# Tuning a minibinder against a Chloroflexota cupin

The target is a cupin domain-containing protein from Chloroflexota: MTTFKYAQLPVTEVSPDMRRRLVHTDHIMLVIVDLDGPSTAVPLHQHPHEQISYIVEGEVNFVIGDGAERAVDRVGPGDAVVVPPDAPHTVEVLTESARVIDCFYPIREDFL

The starting design is a 63-residue helical minibinder: NDRKVKEALVFQVKQLYKDGKISERDMERLVYQAERMNARDFQRYFKDYVRRNGLAKYVKPFM

The two are predicted to dock like this:
Amino acid sequence: MTTFKYAQLPVTEVSPDMRRRLVHTDHIMLVIVDLDGPSTAVPLHQHPHEQISYIVEGEVNFVIGDGAERAVDRVGPGDAVVVPPDAPHTVEVLTESARVIDCFYPIREDFL
Amino acid sequence: NDRKVKEALVFQVKQLYKDGKISERDMERLVYQAERMNARDFQRYFKDYVRRNGLAKYVKPFM
């Protein structure tokens, strides 16, 4: 049994409004993303990894696609979003803060 | 939110400088370009700069 205590996880400060913590196996990564808001927007991004995002706290506009293919859904605690491989996506924070758990397969080696 | 996206990207630029991966001159040039471009264009510009200078392993991906 390997236990990771939240308070002891290393924090990566990605931007002034965004921090992440992660744990992973050889194949699966769980990322805890803390976002300050309101109006925080993450740059549009994509990756080949499969992703499920789960909203723990706060509300966000989850954005998938760009241009004419852009889709937006407002999601809050208990909601989950599936992001297809290589789909451009981002989030916009609507509340004063948000916590999102991102699950990846395979692991995001670019986060290590 | 164009301004917020650019602020996040500029934070990454300043972090590269703070980590000794780019010169002060390059940091200042990138910040100057961020002020002249919308967020989408600057994101592309910065990605190209990172690639041309072999800096991908030092940049923290967002999500």

Every structure and binding effect here is a computed prediction, not an experimental finding.

The binder's first helix lies along two stretches of the target, with V5, A8 and L9 against target P43 and F11 across target E13 to P16. Binder K4 forms a salt bridge with target D17. From the third helix, R40 pairs with target D66 and Q43 hydrogen-bonds to the backbone of target L44. The binder's tail, K60 to M63, reaches in among target M18, R20, V33 and H45.

## Step 1: P61L

With P61L, predicted affinity stays about the same. The binder's proline rests against target D110 and F111 and makes a backbone hydrogen bond to target R20. Leucine gives these up to touch target V14 and P43, apparently an even trade. The starting design remains the running best.

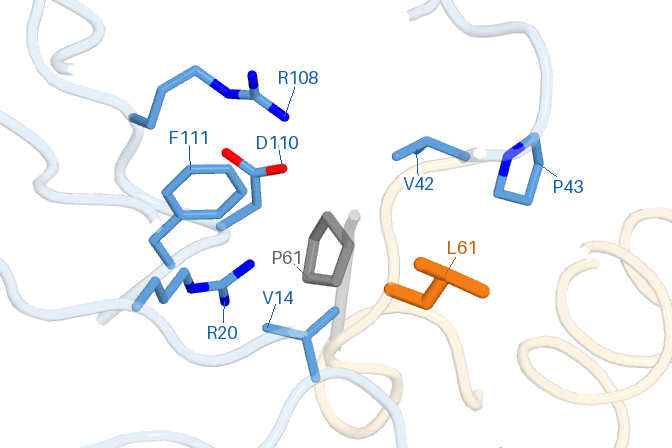
P61L near target V14, R20, P43 and F111, with the old side chain gray, the new one orange and target residues blue. These views use one predicted model apiece and draw its polar contacts as dashes; only those that persist from model to model count as bonds in the text.

## Step 2: P61G

P61G raises predicted affinity and becomes the running best. Glycine loses the contacts with target D110 and F111 but keeps the backbone bond to target R20. Binder F62 now reaches target M18 and H45, although it and binder Q12 each lose a hydrogen bond. A more flexible backbone may let the tail settle more snugly.

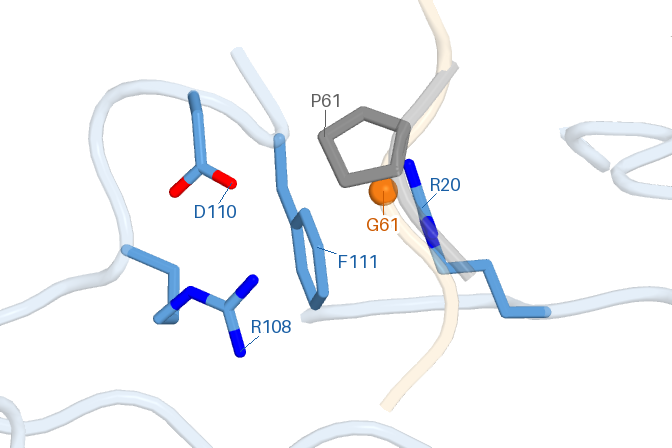
P61G beside target R20, D110 and F111.

## Step 3: G61K

Predicted affinity falls with G61K, so glycine stays. Lysine restores contact with target D110 and F111, while binder M63 loses touch with target V100. A side chain here may cost more in tail placement than it earns in contacts.

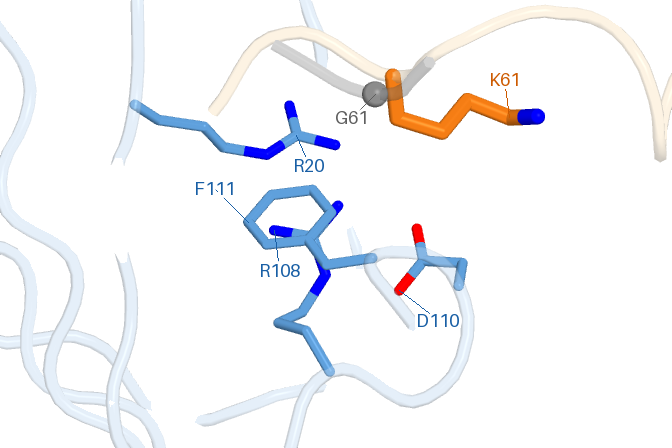
G61K with target R20, D110 and F111.

## Step 4: F11L

F11L lowers predicted affinity and is dropped. The binder's phenylalanine covers target E13, V14, S15 and P16, whereas the leucine variant cannot be placed reliably. Leucine is also hydrophobic, so the broad, flat ring is probably what suits this stretch.

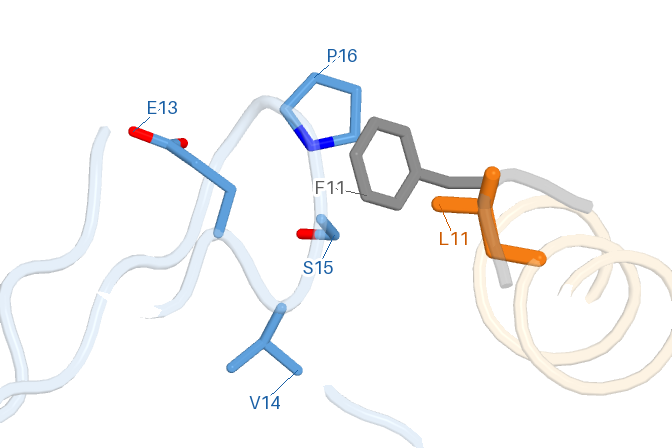
F11L alongside target E13 to P16.

## Step 5: F11R + Q12L

Predicted affinity falls sharply for F11R + Q12L, and neither change is kept. Arginine replaces the ring covering target E13 to P16 with a flexible, charged chain, and leucine replaces a glutamine that only grazes target V14. No dependable binding mode emerges, and the two effects cannot be separated.

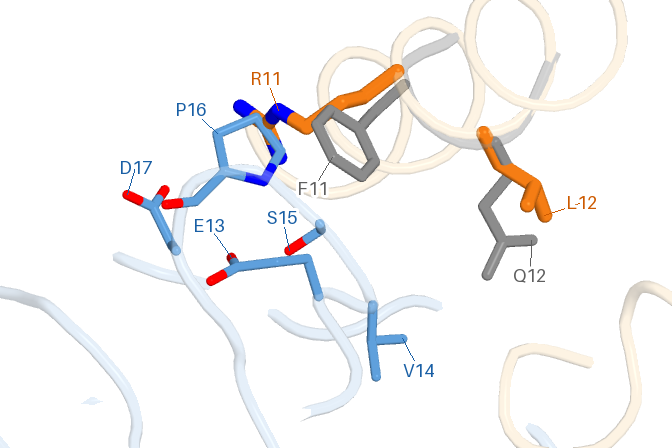
F11R + Q12L laid onto the earlier design's pose, by target E13 to D17.

## Step 6: M63S

M63S brings a fall in predicted affinity and is set aside. The binder's terminal methionine fills a pocket lined by target M18, V33, V42, H45, V91 and V100. The variant's position is uncertain, but serine is probably too short either to fill that space or to reach polar partners around it.

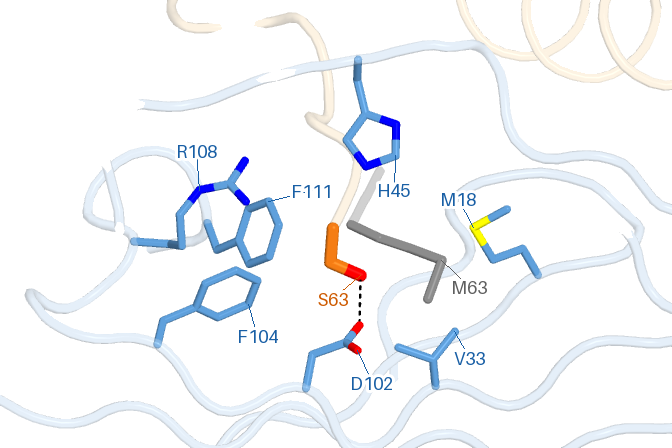
M63S among target M18, V33, H45 and D102.

## Step 7: Q12F

With Q12F, predicted affinity drops steeply, and the running best stands. Binder Q12 only brushes target V14 here, and the variant has no trustworthy placement, so the contacts do not explain a loss this large. A bulky ring may simply not fit.

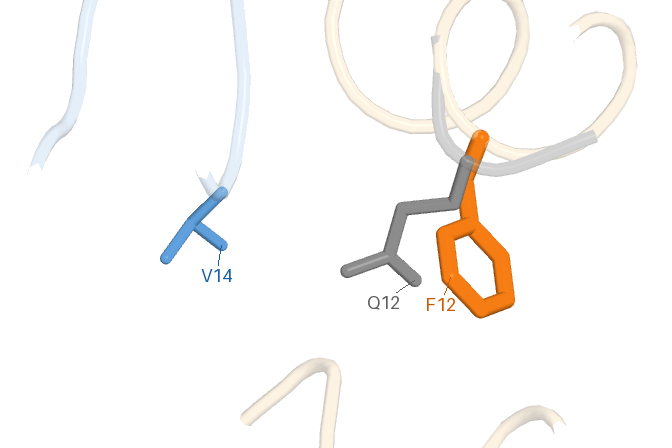
Q12F next to target V14.

## Step 8: F62W

Predicted affinity rises with F62W, which is carried forward. Tryptophan keeps the contacts with target V14, V42, P43 and H45, and swaps target M18 for S15. Binder Q12 regains its hydrogen bond to the backbone of target V14, while binder M63 trades a backbone bond to target R108 for one to Q51. The larger ring plausibly spans the gap between the target's two stretches better.

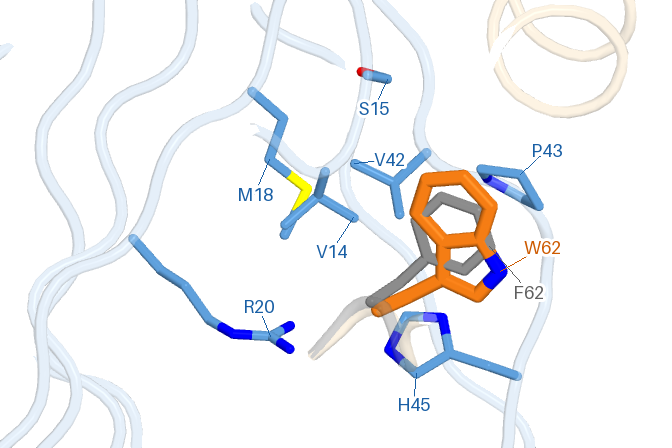
F62W amid target V14, S15, V42, P43 and H45.

## Step 9: N1Y + G61W

N1Y + G61W sends predicted affinity far down and is discarded. Beforehand, binder N1 skims target S39, A41 and E92, and binder G61 bonds to target R20. Afterward, the complex cannot be modelled with confidence. Bulk at position 61 is a reasonable suspect, but neither change is tested alone.

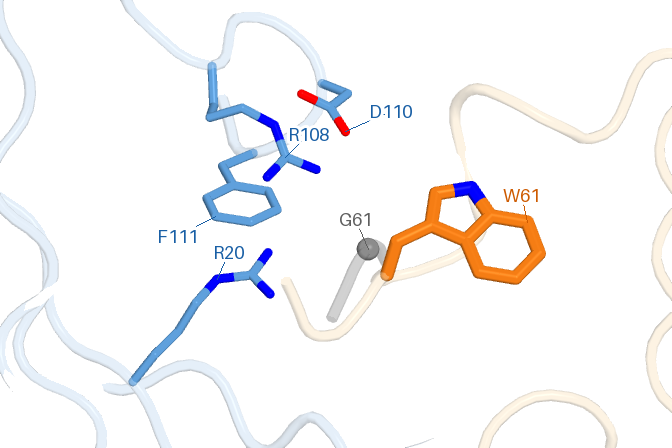
G61W near target R20, D110 and F111.

## Step 10: M63N

M63N leaves predicted affinity roughly level, so methionine stays. Asparagine gives up contact with target V33, V42, V91 and V100 but hydrogen-bonds to target R20 and D102. Its backbone still bonds to target H45, H47 and H89. The pocket has both greasy and charged walls, and polar bonds seem to compensate for the lost packing.

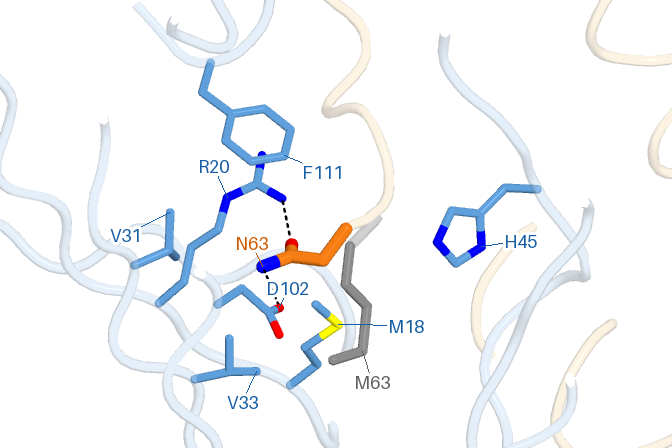
M63N with target M18, R20, H45 and D102.

## Step 11: L9M + F11L

A large fall in predicted affinity follows L9M + F11L, and both are left behind. Binder L9 sits against target P43 and binder F11 against target E13 to P16, but the variant has no reliable pose. F11L already hurts alone in step 4, though on an earlier design, so methionine's share is unclear.

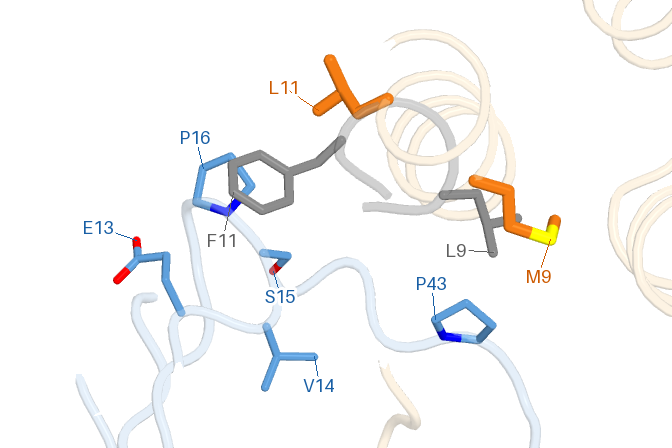
L9M + F11L by target E13 to P16 and P43.

## Step 12: Q43Y

Q43Y lifts predicted affinity, giving a new running best. The binder's glutamine hydrogen-bonds to the backbone of target L44, whereas tyrosine lies against target P43. Aromatic rings pair well with proline, which may outweigh the lost bond. Binder L9 no longer touches that proline, and binder A8 gains contact with target A41.

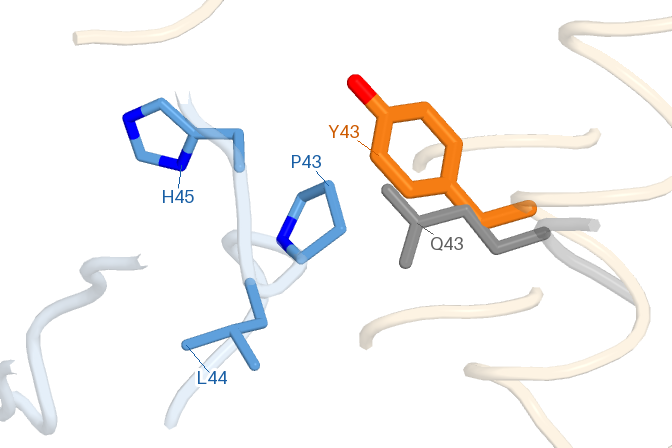
Binder change Q43Y beside target P43, L44 and H45.

## Step 13: G61L

Predicted affinity falls heavily with G61L, and glycine is retained. The backbone bond from binder G61 to target R20 gives way to an uncertain pose. Leucine matches proline in step 1, but it now competes with glycine, in a tail carrying W62 that may have less room to adjust.

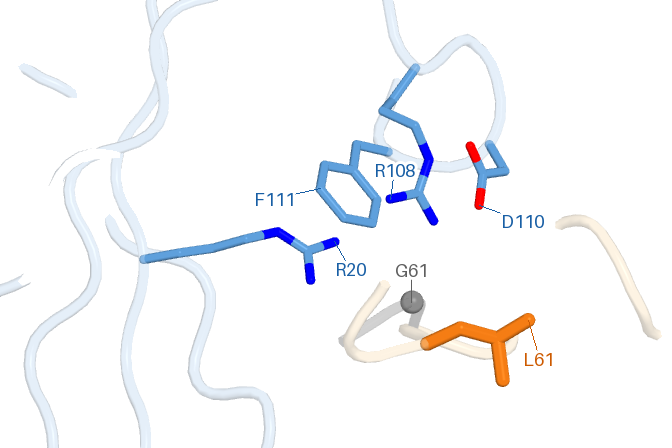
G61L near target R20, R108 and F111.

## Step 14: F11L + M63K

For F11L + M63K, predicted affinity is much lower, and the running best is unchanged. The binder loses both the ring over target E13 to P16 and the methionine among target V33, L35, V91 and V100, and no credible pose remains. Burying a lysine could be costly, but F11L confounds that reading.

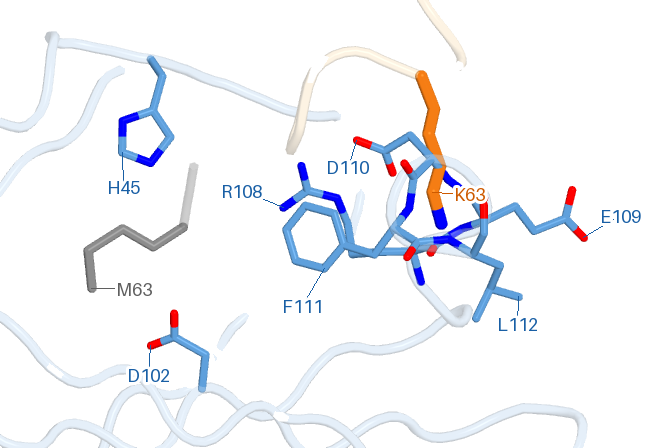
M63K laid onto the earlier design's pose, near target H45, D102 and R108.

## Step 15: G61P

Restoring proline with G61P cuts predicted affinity sharply, so glycine stays. Proline keeps the bond to target R20 and again touches target D110 and F111. Binder M63, however, exchanges backbone bonds to target Q51 and H89 for ones to H47 and R108. The rigid ring appears to shift the tail into a less favorable position, despite the added contacts.

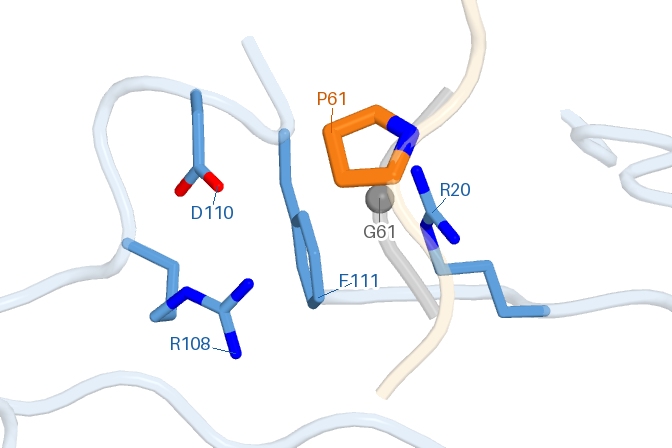
G61P with target R20, D110 and F111.

## Step 16: K4E + V50A

With K4E + V50A, predicted affinity rises, and both changes are kept. The binder's lysine pairs with target D17, whereas glutamate hydrogen-bonds to the side chain and backbone of target T40, still touching target A41. Binder N1 also bonds to target T40, and binder Q15 to the backbone of target E13, while binder F11 and M63 shed some contacts.

Binder position 50 makes no lasting target contact as valine or alanine. The new bonds are a plausible source of the gain, but an indirect effect of V50A cannot be excluded.

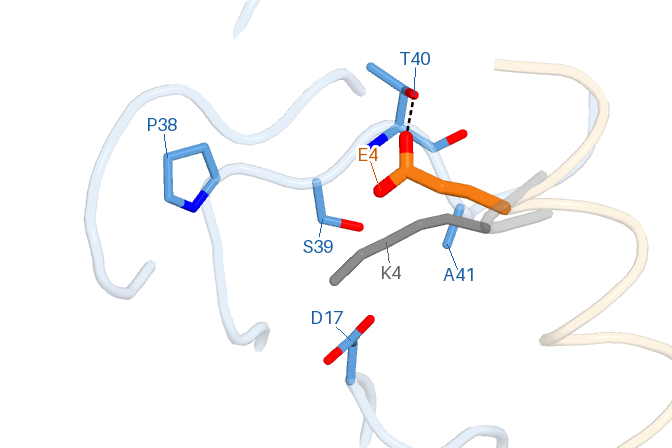
K4E near target D17, T40 and A41.

## Step 17: A8M

A8M makes predicted affinity fall steeply and is not kept. The binder's alanine sits against target A41, and the methionine variant cannot be positioned with confidence. A long side chain probably wedges the helix away from the target.

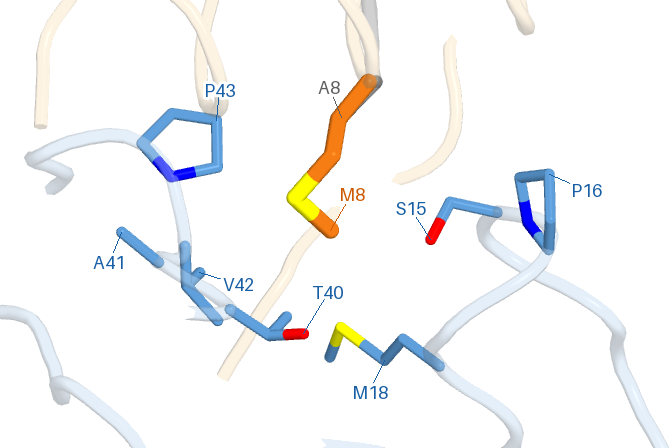
A8M among target P16, M18, A41 and P43.

## The final design

The best design overall comes from step 16: NDREVKEALVFQVKQLYKDGKISERDMERLVYQAERMNARDFYRYFKDYARRNGLAKYVKGWM

It carries K4E + Q43Y + V50A + P61G + F62W. Its predicted affinity is far higher than the starting design's, and its interface is modelled with confidence.

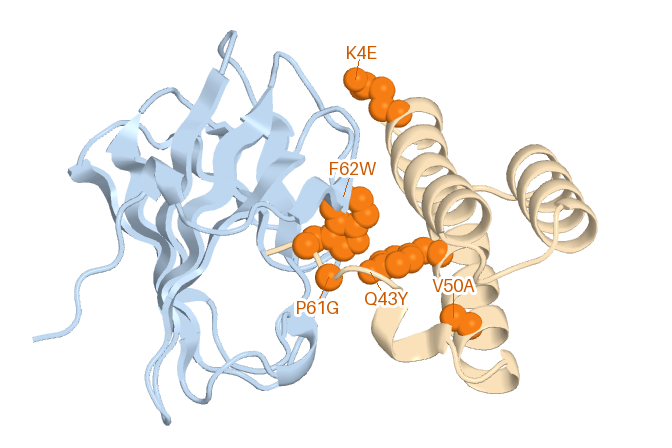
The whole final complex, with the target pale blue, the binder pale orange and side chains that differ from the start as orange spheres.

## What this target wants

In the binder's tail, the predictions favor glycine at 61, bonded through its backbone to target R20, and tryptophan at 62, spanning target V14, V42, P43 and H45. Position 63 suits methionine to fill the pocket, or asparagine to bond with target R20 and D102.

On the first helix, they favor a small residue at 8, phenylalanine at 11 over target V14 to P16, and glutamine at 12 for the backbone of target V14. Glutamate at 4 fits against target T40, though it is only tested together with V50A. On the third helix, tyrosine at 43 suits target P43. Binder V5, R40 and K60 keep their contacts but are never varied.

The predictions argue against side chains at binder position 61, bulk at 8 or 12, loss of the ring at 11, and serine at 63.